A protein surface that mixes exposed charges with small hydrophobic patches poses an awkward chemical problem. A binder gains by covering the nonpolar atoms, but it pays for every charge it takes out of water without supplying a partner. Here the surface belongs to a putative transcriptional regulator from Bacillus, possibly just one domain of it, and the binder is an antibody Fv.

Target sequence: MKKSEQILEAIDELTKEKGFPPSVREIGERVGLKSSSTTKGHLDRLRKKGLVDWEEGKPRTLHILYKEKATI

Starting antibody: VH: EVQLVESGGGLVQPGGSLRLSCAASGFTSGDYYITWVRQAPGKGLEWVSVINTDGRTKYADSVKGRFTISRHNSKNTLFLQMNSLRAEDTAVYYCARLKFLLSMDVWGQGTTVTVSS VL: DIQMTQSPSSLSASVGDRVTITCRASQSIGHRLNWYQQKPGKAPKLLIFAADIEHTGAPSRFSGSGSGTDFTLTISSLQPEDFATYYCQQAFKSGRTTFGQGTKLEIK

In silico complex, binder last:
């Protein structure tokens, strides 16, 4: 619900600020979620919708997919 | 504070040309895809054109070859050059910012183009 | 092109009613559907993106559902300010996005 858009915005903002993808913990801190497992649950739902993706086992690979899935 | 403002609409004869402007404020327009959407009187929304962040463009078939979208990042402004105008191009023209999944999260107020003899 | 067909084209309802508006895609588009509200004389406003994600600032009485070809916008309790036309927009494939033809909601 409201957290889903906030999480997407946090990924964008943190990636610009850092120059690389944020961690699950950093996203959770930005949007006010207390546990990484709750944040991961939101990210899993967003991935199922094709809005984000990452490489399993590689840190800092989280990225937004809207450019790749909703091409012009 | 994030805002788009269209201008440049007016009355023009068939075959004429018009250039619309879309001025962005409160954000850097070069960081976003920007689109034009039009709405004929009493009709629905019709996508017209888009420019992405690297300058690539796409057009609806109905305007391809006649309309050109462009951006001037130093002025935080986008343009729609409309040539060879036809009566069916009569519409309110909106510019909008694209975000997640081509959602249009910020729209201008629109500028009216009337193509009539 | 992916054609988007909305139903109904128009409807009348009373304040407090639960209202549903549907949108059907000519082929599967997954969850890549956005909803907009447009009041007379105004620009459209984004309500829902990705079929069911509420845009920040949209009233909580608006919800979206569906995937594939069939999508629904629901207003849980109609308010007088919800008198508007509603549009769906597909965001599935490159080339172009398209809108449904709109659903005009009138308050009875």
């Amino acid at each position: 619900m409201k957290k889903s858009e906030q999480i997407l915005e946090a990924i964008d903002e943190l990636t610009k600020e850092k120059g690389f993808p944020p961690s699950v913990r950093e996203i959770g801190e930005r949007v006010g979620l207390k546990s990484s497992s709750t944040t991961k649950g939101h990210l899993d739902r967003l991935r199922k919708k094709g809005l984000v993706d990452w490489e399993e086992g590689k840190p800092r690979t989280l990225h937004i997919l809207y450019k790749e899935k909703a091409t012009i | 504070e994030v805002q788009l403002v269209e201008s440049g609409g007016g009355l023009v004869q068939p075959g004429g040309s018009l250039r619309l402007s879309c001025a962005a404020s409160g954000f850097t327009s070069g960081d976003y895809y920007i689109t034009w959407v039009r709405q004929a009187p009493g009709k629905g929304l019709e996508w017209v054109s888009v420019i992405n962040t690297d300058g690539r463009t796409k057009y609806a078939d109905s305007v391809k070859g006649r309309f050109t979208i462009s951006r001037h990042n130093s002025k935080n402004t986008l343009f729609l050059q409309m040539n060879s105008l036809r009566a069916e191009d009569t519409a309110v023209y909106y510019c909008a910012r694209l975000k997640f999944l081509l959602s249009m999260d910020v729209w201008g107020q629109g500028t009216t183009v009337t193509v009539s003899s | 092109d992916i054609q988007m067909t909305q139903s109904p084209s128009s409807l009348s309802a009373s304040v407090g009613d639960r209202v549903t508006i549907t949108c059907r895609a000519s082929q599967s588009i997954g969850h890549r559907l956005n909803w907009y509200q447009q009041k007379p004389g105004k620009a459209p406003k984004l309500l829902i993106f990705a079929a069911d994600i509420e845009h920040t600032g949209a009233p909580s009485r608006f919800s979206g559902s569906g995937s594939g070809t069939d999508f629904t916008l629901t207003i849980s309790s109609l308010q007088p300010e919800d008198f508007a036309t509603y549009y769906c927009q597909q965001a599935f494939k490159s080339g172009r996005t398209t809108f449904g033809q709109g659903t005009k909601l009138e308050i009875k």

Numbering is sequential along each chain, and residues without a heavy-chain or light-chain label belong to the target. All structures and binding effects here are computed and would need testing in the laboratory.

At the start, heavy-chain CDR-H3 lies against a hydrophobic patch formed by the target's Leu8, Leu51, Ile64 and Tyr66, beside a helix bearing the acidic Glu5, Glu9 and Asp12. Light-chain CDR-L2 meets Glu5 and Lys49, while CDR-H1 and CDR-H2 reach the target's C-terminal tail. Each step edits the best design so far and is compared with it.

Step 1 changes heavy-chain lysine 58 to arginine and light-chain lysine 93 to aspartate. Predicted binding stays about the same. The arginine, in CDR-H2, keeps the lysine's contact with target Ile72 and adds a hydrogen bond to its backbone, while the aspartate gives up a faint contact with Thr71. A bond to the very end of a chain may be worth little, and neither edit is kept.

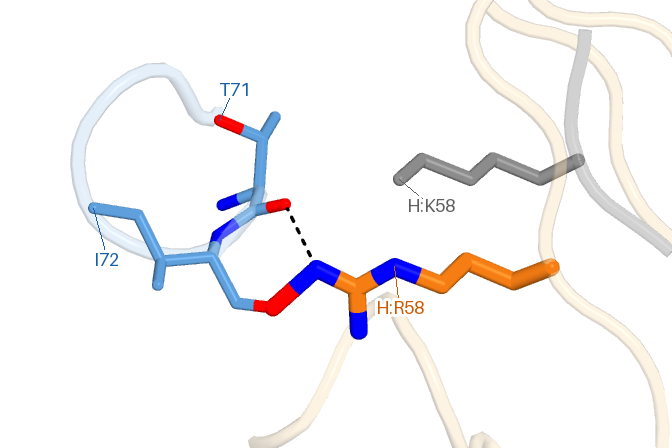
Heavy-chain lysine 58 to arginine near target Thr71 and Ile72, with the old side chain gray, the new one orange and the target blue, as in all close-ups. These views use one predicted model apiece and draw its polar contacts as dashes; the text goes by what most predictions agree on, which may be fewer bonds.

Step 2 takes heavy-chain phenylalanine 100 to tyrosine, light-chain arginine 32 to phenylalanine and light-chain phenylalanine 92 to serine. Together they are predicted to leave binding essentially unchanged. The tyrosine still covers target Leu8 and Ile64, trading contact with Glu9 and Tyr66 for a hydrogen bond to Asp12. Losing the arginine removes a like charge near Lys69, and the serine makes no lasting contact. Elsewhere, the salt bridge from heavy-chain Asp31 to Lys16 disappears, so gains and losses may cancel. The starting design stays.

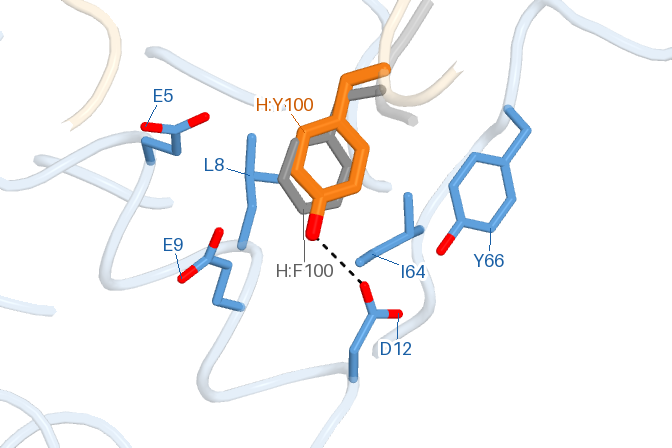
Heavy-chain phenylalanine 100 to tyrosine among target Leu8, Glu9, Asp12, Ile64 and Tyr66.

Step 3 combines heavy-chain tyrosine 33 to arginine, heavy-chain lysine 99 to arginine and light-chain histidine 31 to tyrosine. This set is predicted to improve binding. The lysine in CDR-H3 pairs only with target Glu9, whereas the arginine's broad guanidinium group bridges Glu9 and Asp12. The new CDR-L1 tyrosine lies against Lys49, as the histidine does. The antibody settles differently, and heavy-chain residues 33 and 58 let go of Ile72. The extended salt bridge is a plausible cause, though it is not tested alone. All three edits are carried forward.

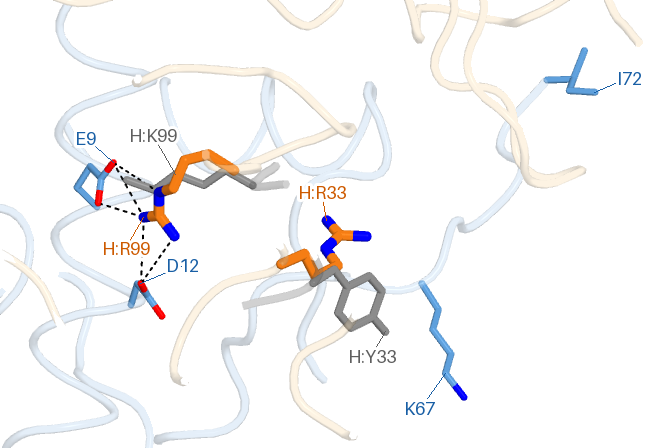
Heavy-chain tyrosine 33 to arginine and lysine 99 to arginine, with target Glu9, Asp12, Lys67 and Ile72.

Step 4 changes heavy-chain phenylalanine 100 to tyrosine and heavy-chain leucine 101 to tyrosine. No real change in binding is predicted. The first tyrosine stays on target Leu8 and Ile64, reaches Tyr66 and hydrogen-bonds to Glu9. The second keeps the leucine's contact with Leu51, adding Tyr66 and a bond to the Lys49 backbone. With some repositioning the patch seems to accept both rings, but their hydroxyls may merely exchange bonds to water for bonds to protein. Neither is adopted.

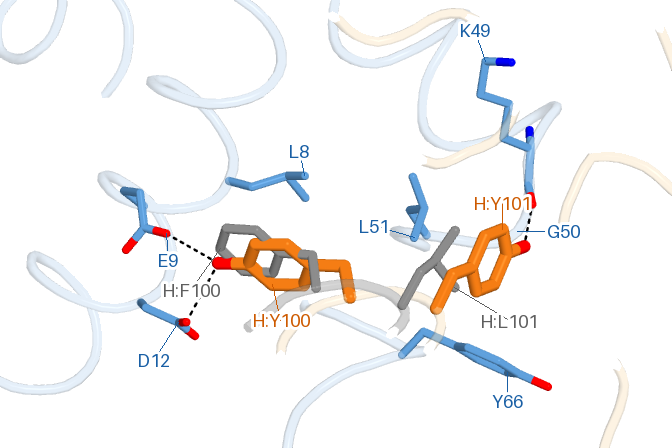
Heavy-chain phenylalanine 100 to tyrosine and leucine 101 to tyrosine, near target Leu8, Glu9, Lys49, Leu51 and Tyr66.

Step 5 introduces heavy-chain arginine 99 to proline, heavy-chain phenylalanine 100 to glutamate and light-chain isoleucine 53 to methionine. These edits are predicted to impair binding severely. No reliable bound arrangement emerges, so we can only reason from what is removed. Proline cannot pair with target Glu9 and Asp12, and glutamate would put negative charge on a hydrophobic patch beside those acids. The methionine, replacing a CDR-L2 contact with Met1, Ser4 and Lys49, cannot be judged separately. All are discarded.

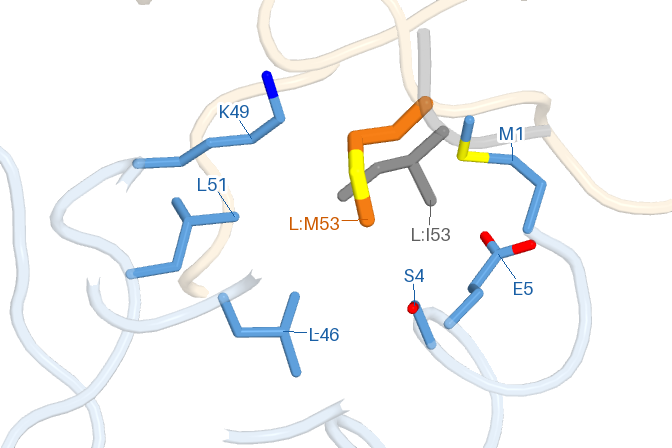
Light-chain isoleucine 53 to methionine, with target Met1, Ser4 and Lys49.

In step 6, the edits are heavy-chain arginine 99 to tyrosine and light-chain glutamate 54 to tryptophan. Binding is predicted to hold roughly level. The tyrosine replaces the salt bridges with hydrogen bonds to target Glu5 and Glu9. Where the glutamate only grazes Met1 and Glu5, the tryptophan rests against Lys2, and a change in the antibody's seating brings light-chain Ile53 onto Glu5. These contacts may make up for the lost charge, but the best design so far stands.

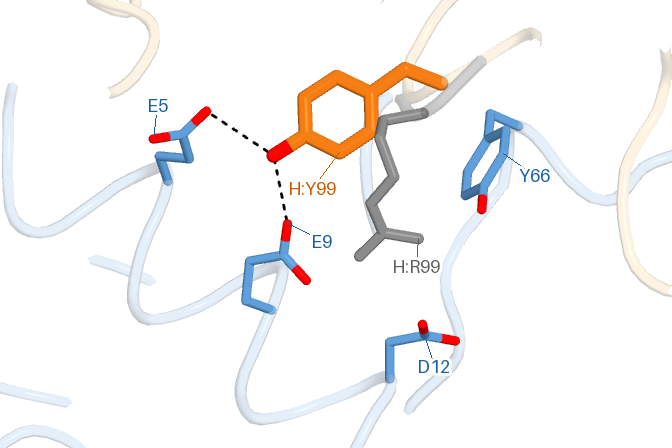
Heavy-chain arginine 99 to tyrosine beside target Glu5, Glu9, Asp12 and Tyr66.

Step 7 joins heavy-chain arginine 99 to tyrosine with light-chain tyrosine 31 to isoleucine and light-chain phenylalanine 49 to valine. The combination is predicted to impair binding greatly, and it is dropped. The complex cannot be modelled with confidence. Since step 6 tolerates the same tyrosine, suspicion falls on the light chain, which loses one ring against target Lys49 and another, from the framework, against Glu5 and Leu8. Short, branched side chains may not cover those surfaces.

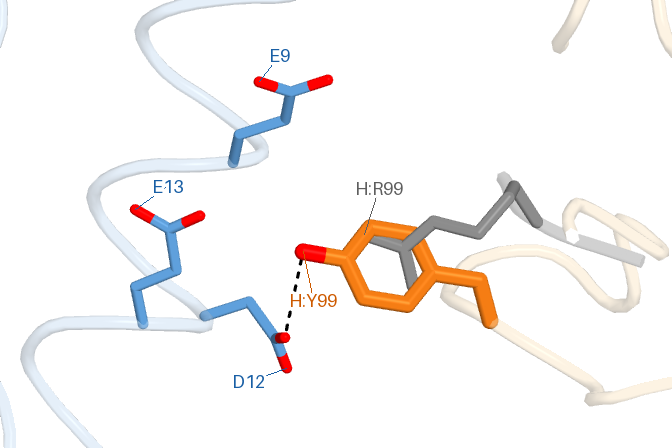
Heavy-chain arginine 99 to tyrosine, with target Glu9, Asp12 and Glu13.

Step 8 changes heavy-chain leucine 101 to glycine and light-chain isoleucine 53 to leucine. The pair is predicted to improve binding. Glycine gives up most of the contact with target Leu51, and the new leucine keeps Ser4 and Lys49 while leaving Met1. The local contacts therefore do not explain the gain. However, the antibody repositions, bringing heavy-chain Phe100 onto Glu5 and heavy-chain Asn52 and Lys58 onto Ile72, so a better overall fit is possible. Both edits are kept.

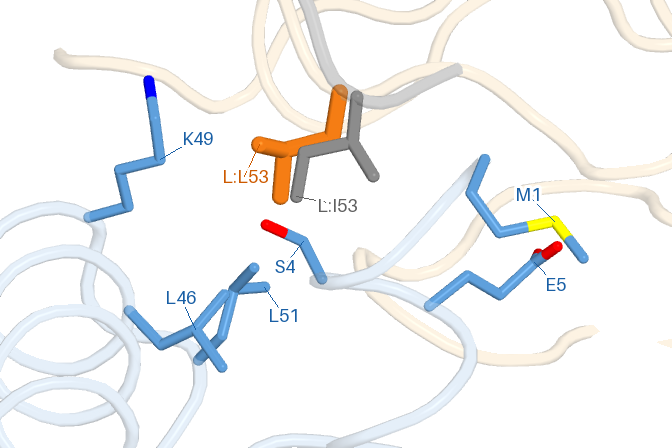
Light-chain isoleucine 53 to leucine among target Met1, Ser4, Glu5 and Lys49.

Step 9 brings heavy-chain aspartate 54 to phenylalanine, light-chain phenylalanine 49 to asparagine and light-chain threonine 56 to alanine. They are predicted to impair binding sharply, and none is retained. The new CDR-H2 ring only brushes target Ala70. The alanine keeps a backbone bond to Glu5 but loses the side-chain one, and the asparagine abandons Glu5 and Leu8 altogether. Neighbouring contacts with Glu5 and Ser4 also fade. Taken with step 7, this suggests that light-chain Phe49 supports this part of the interface.

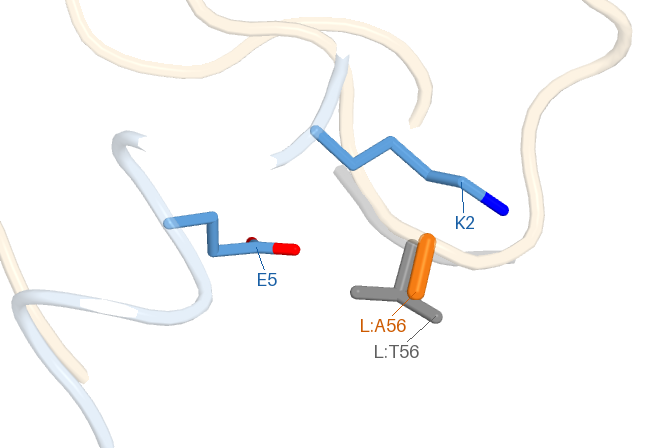
Light-chain threonine 56 to alanine next to target Lys2 and Glu5.

Step 10 takes heavy-chain arginine 56 to tyrosine and light-chain tyrosine 31 to glycine. The predicted effect on binding is negligible. A marginal CDR-H2 contact with target Thr71 goes, as do the ring against Lys49 and some contacts with Ile72, while light-chain Arg32 finds the Gly50 backbone. The ring at light-chain position 31 thus appears dispensable here, which points further toward light-chain Phe49 in step 7. Nothing is carried forward.

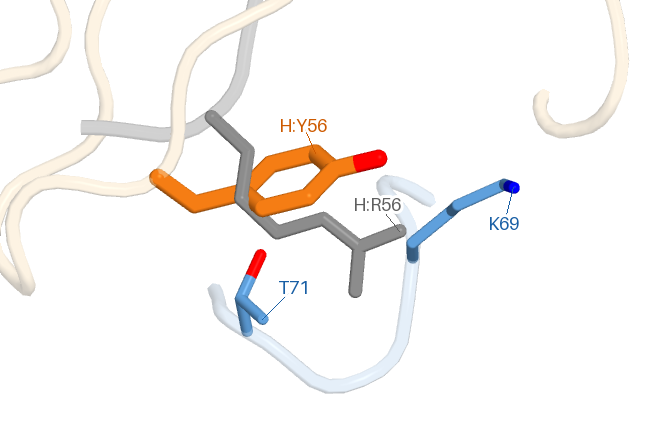
Heavy-chain arginine 56 to tyrosine near target Lys69 and Thr71.

Step 11 pairs heavy-chain arginine 99 to tyrosine with light-chain glutamate 54 to phenylalanine. This is predicted to impair binding. The tyrosine hydrogen-bonds to target Asp12 and touches Lys67, but forms no salt bridge. The glutamate, which by now pairs with Lys2, gives way to a residue that bonds to Glu5 through backbone, and light-chain His55 loses its bond to Glu5. Unlike the similar step 6, this removes charge pairing in both chains, which may explain the difference. The pair is rejected.

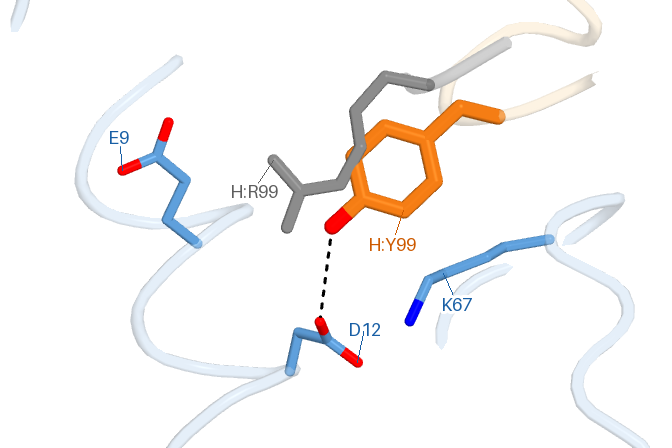
Heavy-chain arginine 99 to tyrosine with target Glu9, Asp12 and Lys67.

Step 12 changes heavy-chain arginine 33 to alanine and light-chain threonine 56 to tryptophan. Predicted binding hardly moves, and the edits are set aside. In the best design so far, this CDR-H1 arginine bonds to the target Tyr66 backbone and lies along Tyr66, Lys67 and Ile72. Alanine loses all of that, though heavy-chain Phe100 gains contact with Tyr66. Tryptophan retains only the backbone bond to Glu5. Neither original side chain looks essential, so the lost hydroxyl alone is unlikely to explain step 9.

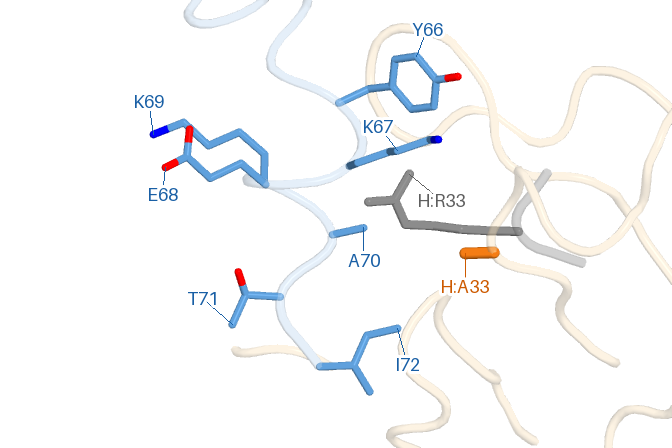
Heavy-chain arginine 33 to alanine beside the target segment from Tyr66 to Ile72.

Step 13 combines heavy-chain lysine 58 to arginine, light-chain arginine 32 to asparagine and light-chain serine 94 to tyrosine. The three are predicted to improve binding. Both light-chain positions go from having no stable contact to engaging the target's loop: the asparagine hydrogen-bonds to Lys67, and the CDR-L3 tyrosine lies against Lys67 and Glu68. The new arginine only skims Ala70, and several Ile72 contacts vanish. Since that edit brings no gain in step 1, the neutral light-chain partners for Lys67 are the likelier cause. All three are kept.

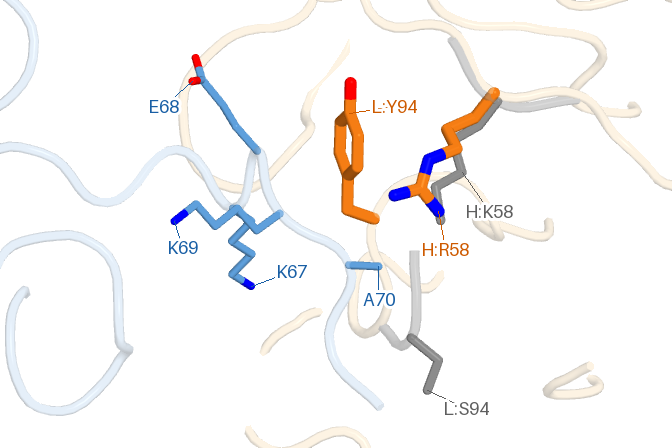
Light-chain serine 94 to tyrosine and heavy-chain lysine 58 to arginine near target Lys67 to Ala70, with the old binder overlaid on the new pose.

Step 14 introduces heavy-chain phenylalanine 100 to isoleucine, heavy-chain leucine 102 to methionine and light-chain tyrosine 31 to lysine. They are predicted to impair binding drastically and are discarded. No trustworthy complex is obtained. Isoleucine may be unable to span target Leu8, Glu9, Ile64 and Tyr66 as the flat ring does, and the lysine would face a like charge in Lys49. The methionine's role, at a position only lightly touching Tyr66 and Lys67, is unknown.

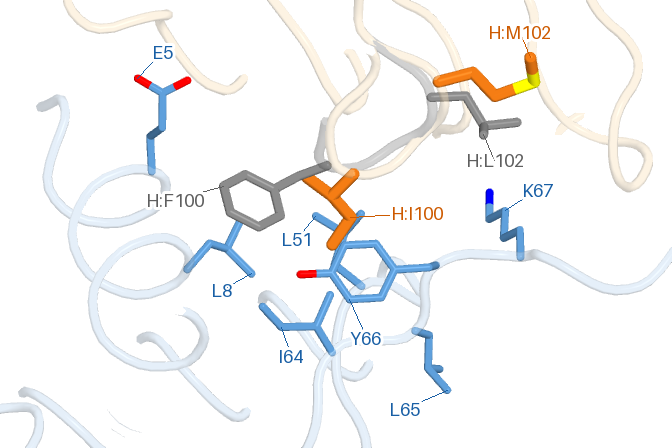
Heavy-chain phenylalanine 100 to isoleucine and leucine 102 to methionine, overlaid on the earlier design's pose near target Leu8, Ile64, Tyr66 and Lys67.

Step 15 makes the edits heavy-chain arginine 99 to histidine, light-chain leucine 53 to isoleucine and light-chain lysine 93 to aspartate. The set is predicted to impair binding. Histidine, shorter and mostly neutral, offers a hydrogen bond to target Asp12 in place of the salt bridges. Isoleucine keeps the Ser4 and Lys49 contacts, and aspartate just reaches Lys69. The lost charge is a reasonable suspect, even though heavy-chain Arg56 gains a salt bridge to Glu68. The best design so far remains.

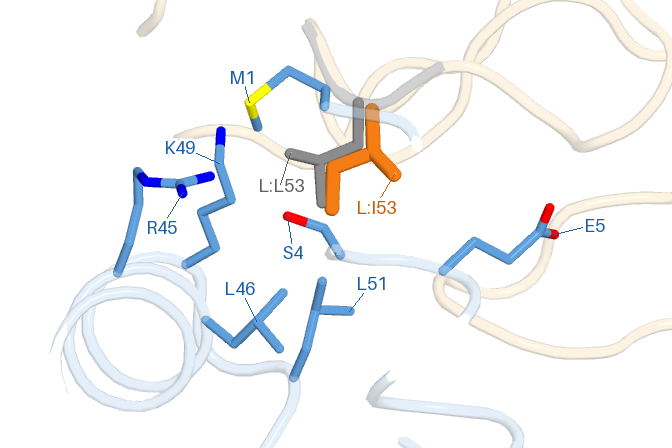
Light-chain leucine 53 to isoleucine with target Ser4, Glu5 and Lys49.

Step 16 changes heavy-chain phenylalanine 100 to serine and heavy-chain glycine 101 to valine. Both together are predicted to impair binding by a wide margin, and neither stays. Serine leaves target Leu8 and Glu9 and makes only glancing contact with the remaining patch. Valine restores contact with Leu51, while heavy-chain Arg33 slips off Tyr66. Because larger residues than valine are accommodated at heavy-chain position 101 earlier, the missing ring is the more probable cause.

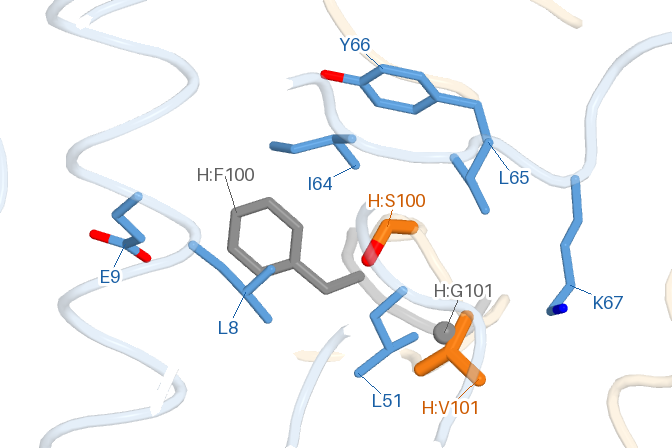
Heavy-chain phenylalanine 100 to serine and glycine 101 to valine, with target Leu8, Glu9, Leu51, Ile64 and Tyr66.

Step 17 takes heavy-chain leucine 102 to phenylalanine, light-chain tyrosine 31 to histidine and light-chain alanine 51 to proline. This variant is predicted to impair binding and is not kept. Locally it looks attractive: the phenylalanine makes firmer contact with target Tyr66, the histidine adds a bond to the Lys49 backbone, and the proline stays at the fringe of Lys49. Yet heavy-chain Arg33 loses its bond to Tyr66, and light-chain Asn32 its bond to Lys67. The added bulk may disturb the fit around that loop.

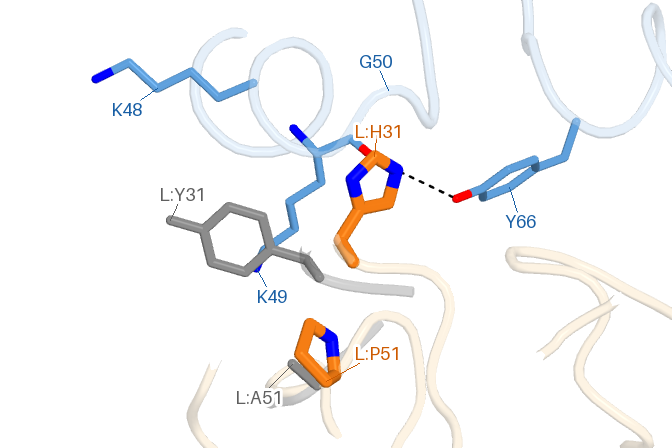
Light-chain tyrosine 31 to histidine and alanine 51 to proline near target Lys48, Lys49, Gly50 and Tyr66.

Step 18 combines heavy-chain threonine 53 to proline, heavy-chain phenylalanine 100 to methionine and light-chain threonine 56 to serine. These are predicted to impair binding and are not adopted. Serine preserves the bonds to target Glu5, and proline gives up only a faint contact with Glu68. Methionine keeps Leu8, Glu9 and Tyr66 and reaches Glu5, but misses Ile64, while light-chain Asn32 again releases Lys67. A flexible hydrophobic chain may be only a partial substitute for the ring.

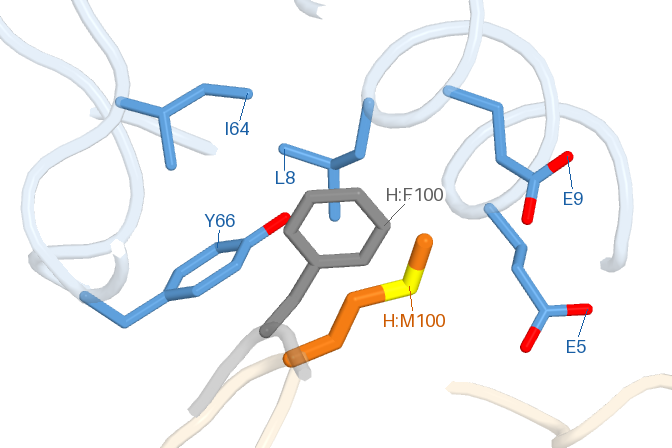
Heavy-chain phenylalanine 100 to methionine among target Glu5, Leu8, Glu9, Ile64 and Tyr66.

The best design overall comes from step 13 and includes the edits of steps 3 and 8. It is predicted to bind far better than the starting antibody, with a confidently modelled interface.

Final antibody: VH: EVQLVESGGGLVQPGGSLRLSCAASGFTSGDYRITWVRQAPGKGLEWVSVINTDGRTRYADSVKGRFTISRHNSKNTLFLQMNSLRAEDTAVYYCARLRFGLSMDVWGQGTTVTVSS VL: DIQMTQSPSSLSASVGDRVTITCRASQSIGYNLNWYQQKPGKAPKLLIFAADLEHTGAPSRFSGSGSGTDFTLTISSLQPEDFATYYCQQAFKYGRTTFGQGTKLEIK

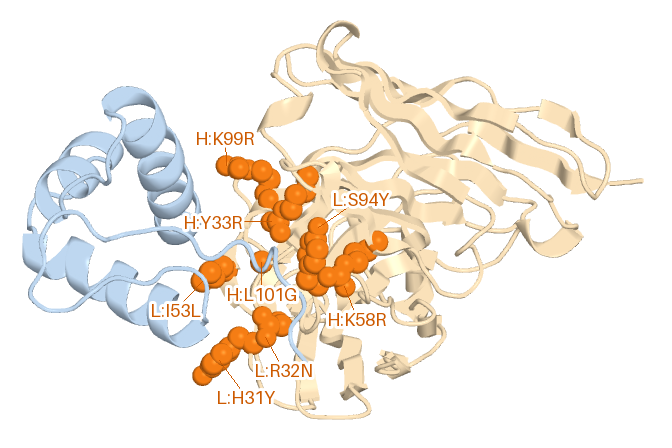
The whole final complex, with the target pale blue, the binder pale orange and the side chains that differ from the start shown as orange spheres.

For this target, the predictions favor aromatic cover of the hydrophobic patch, surrounded by matched polar groups. Heavy-chain position 100 suits phenylalanine or tyrosine over Leu8 and Ile64, and light-chain Phe49 appears important against Glu5 and Leu8. Arginine at heavy-chain position 99 pairs with Glu9 and Asp12, with tyrosine tolerated in only one setting. Light-chain Asp52 and Glu54 answer the positive charges of Arg45, Lys49 and Lys2, while light-chain His55 and the backbone of light-chain residue 56 bond to Glu5. Around Lys67, the favored partners are neutral and polar: light-chain Asn32 and Tyr94. Heavy-chain Gly101 and light-chain Leu53 are favored as a pair.

The predictions argue against replacing either central ring with a nonaromatic residue, placing like charges beside the acidic helix or Lys49, and adding contacts at the expense of the bond to Lys67. Contacts with the terminal Ile72 seem expendable. Because the edits come in groups, each of these preferences remains an inference.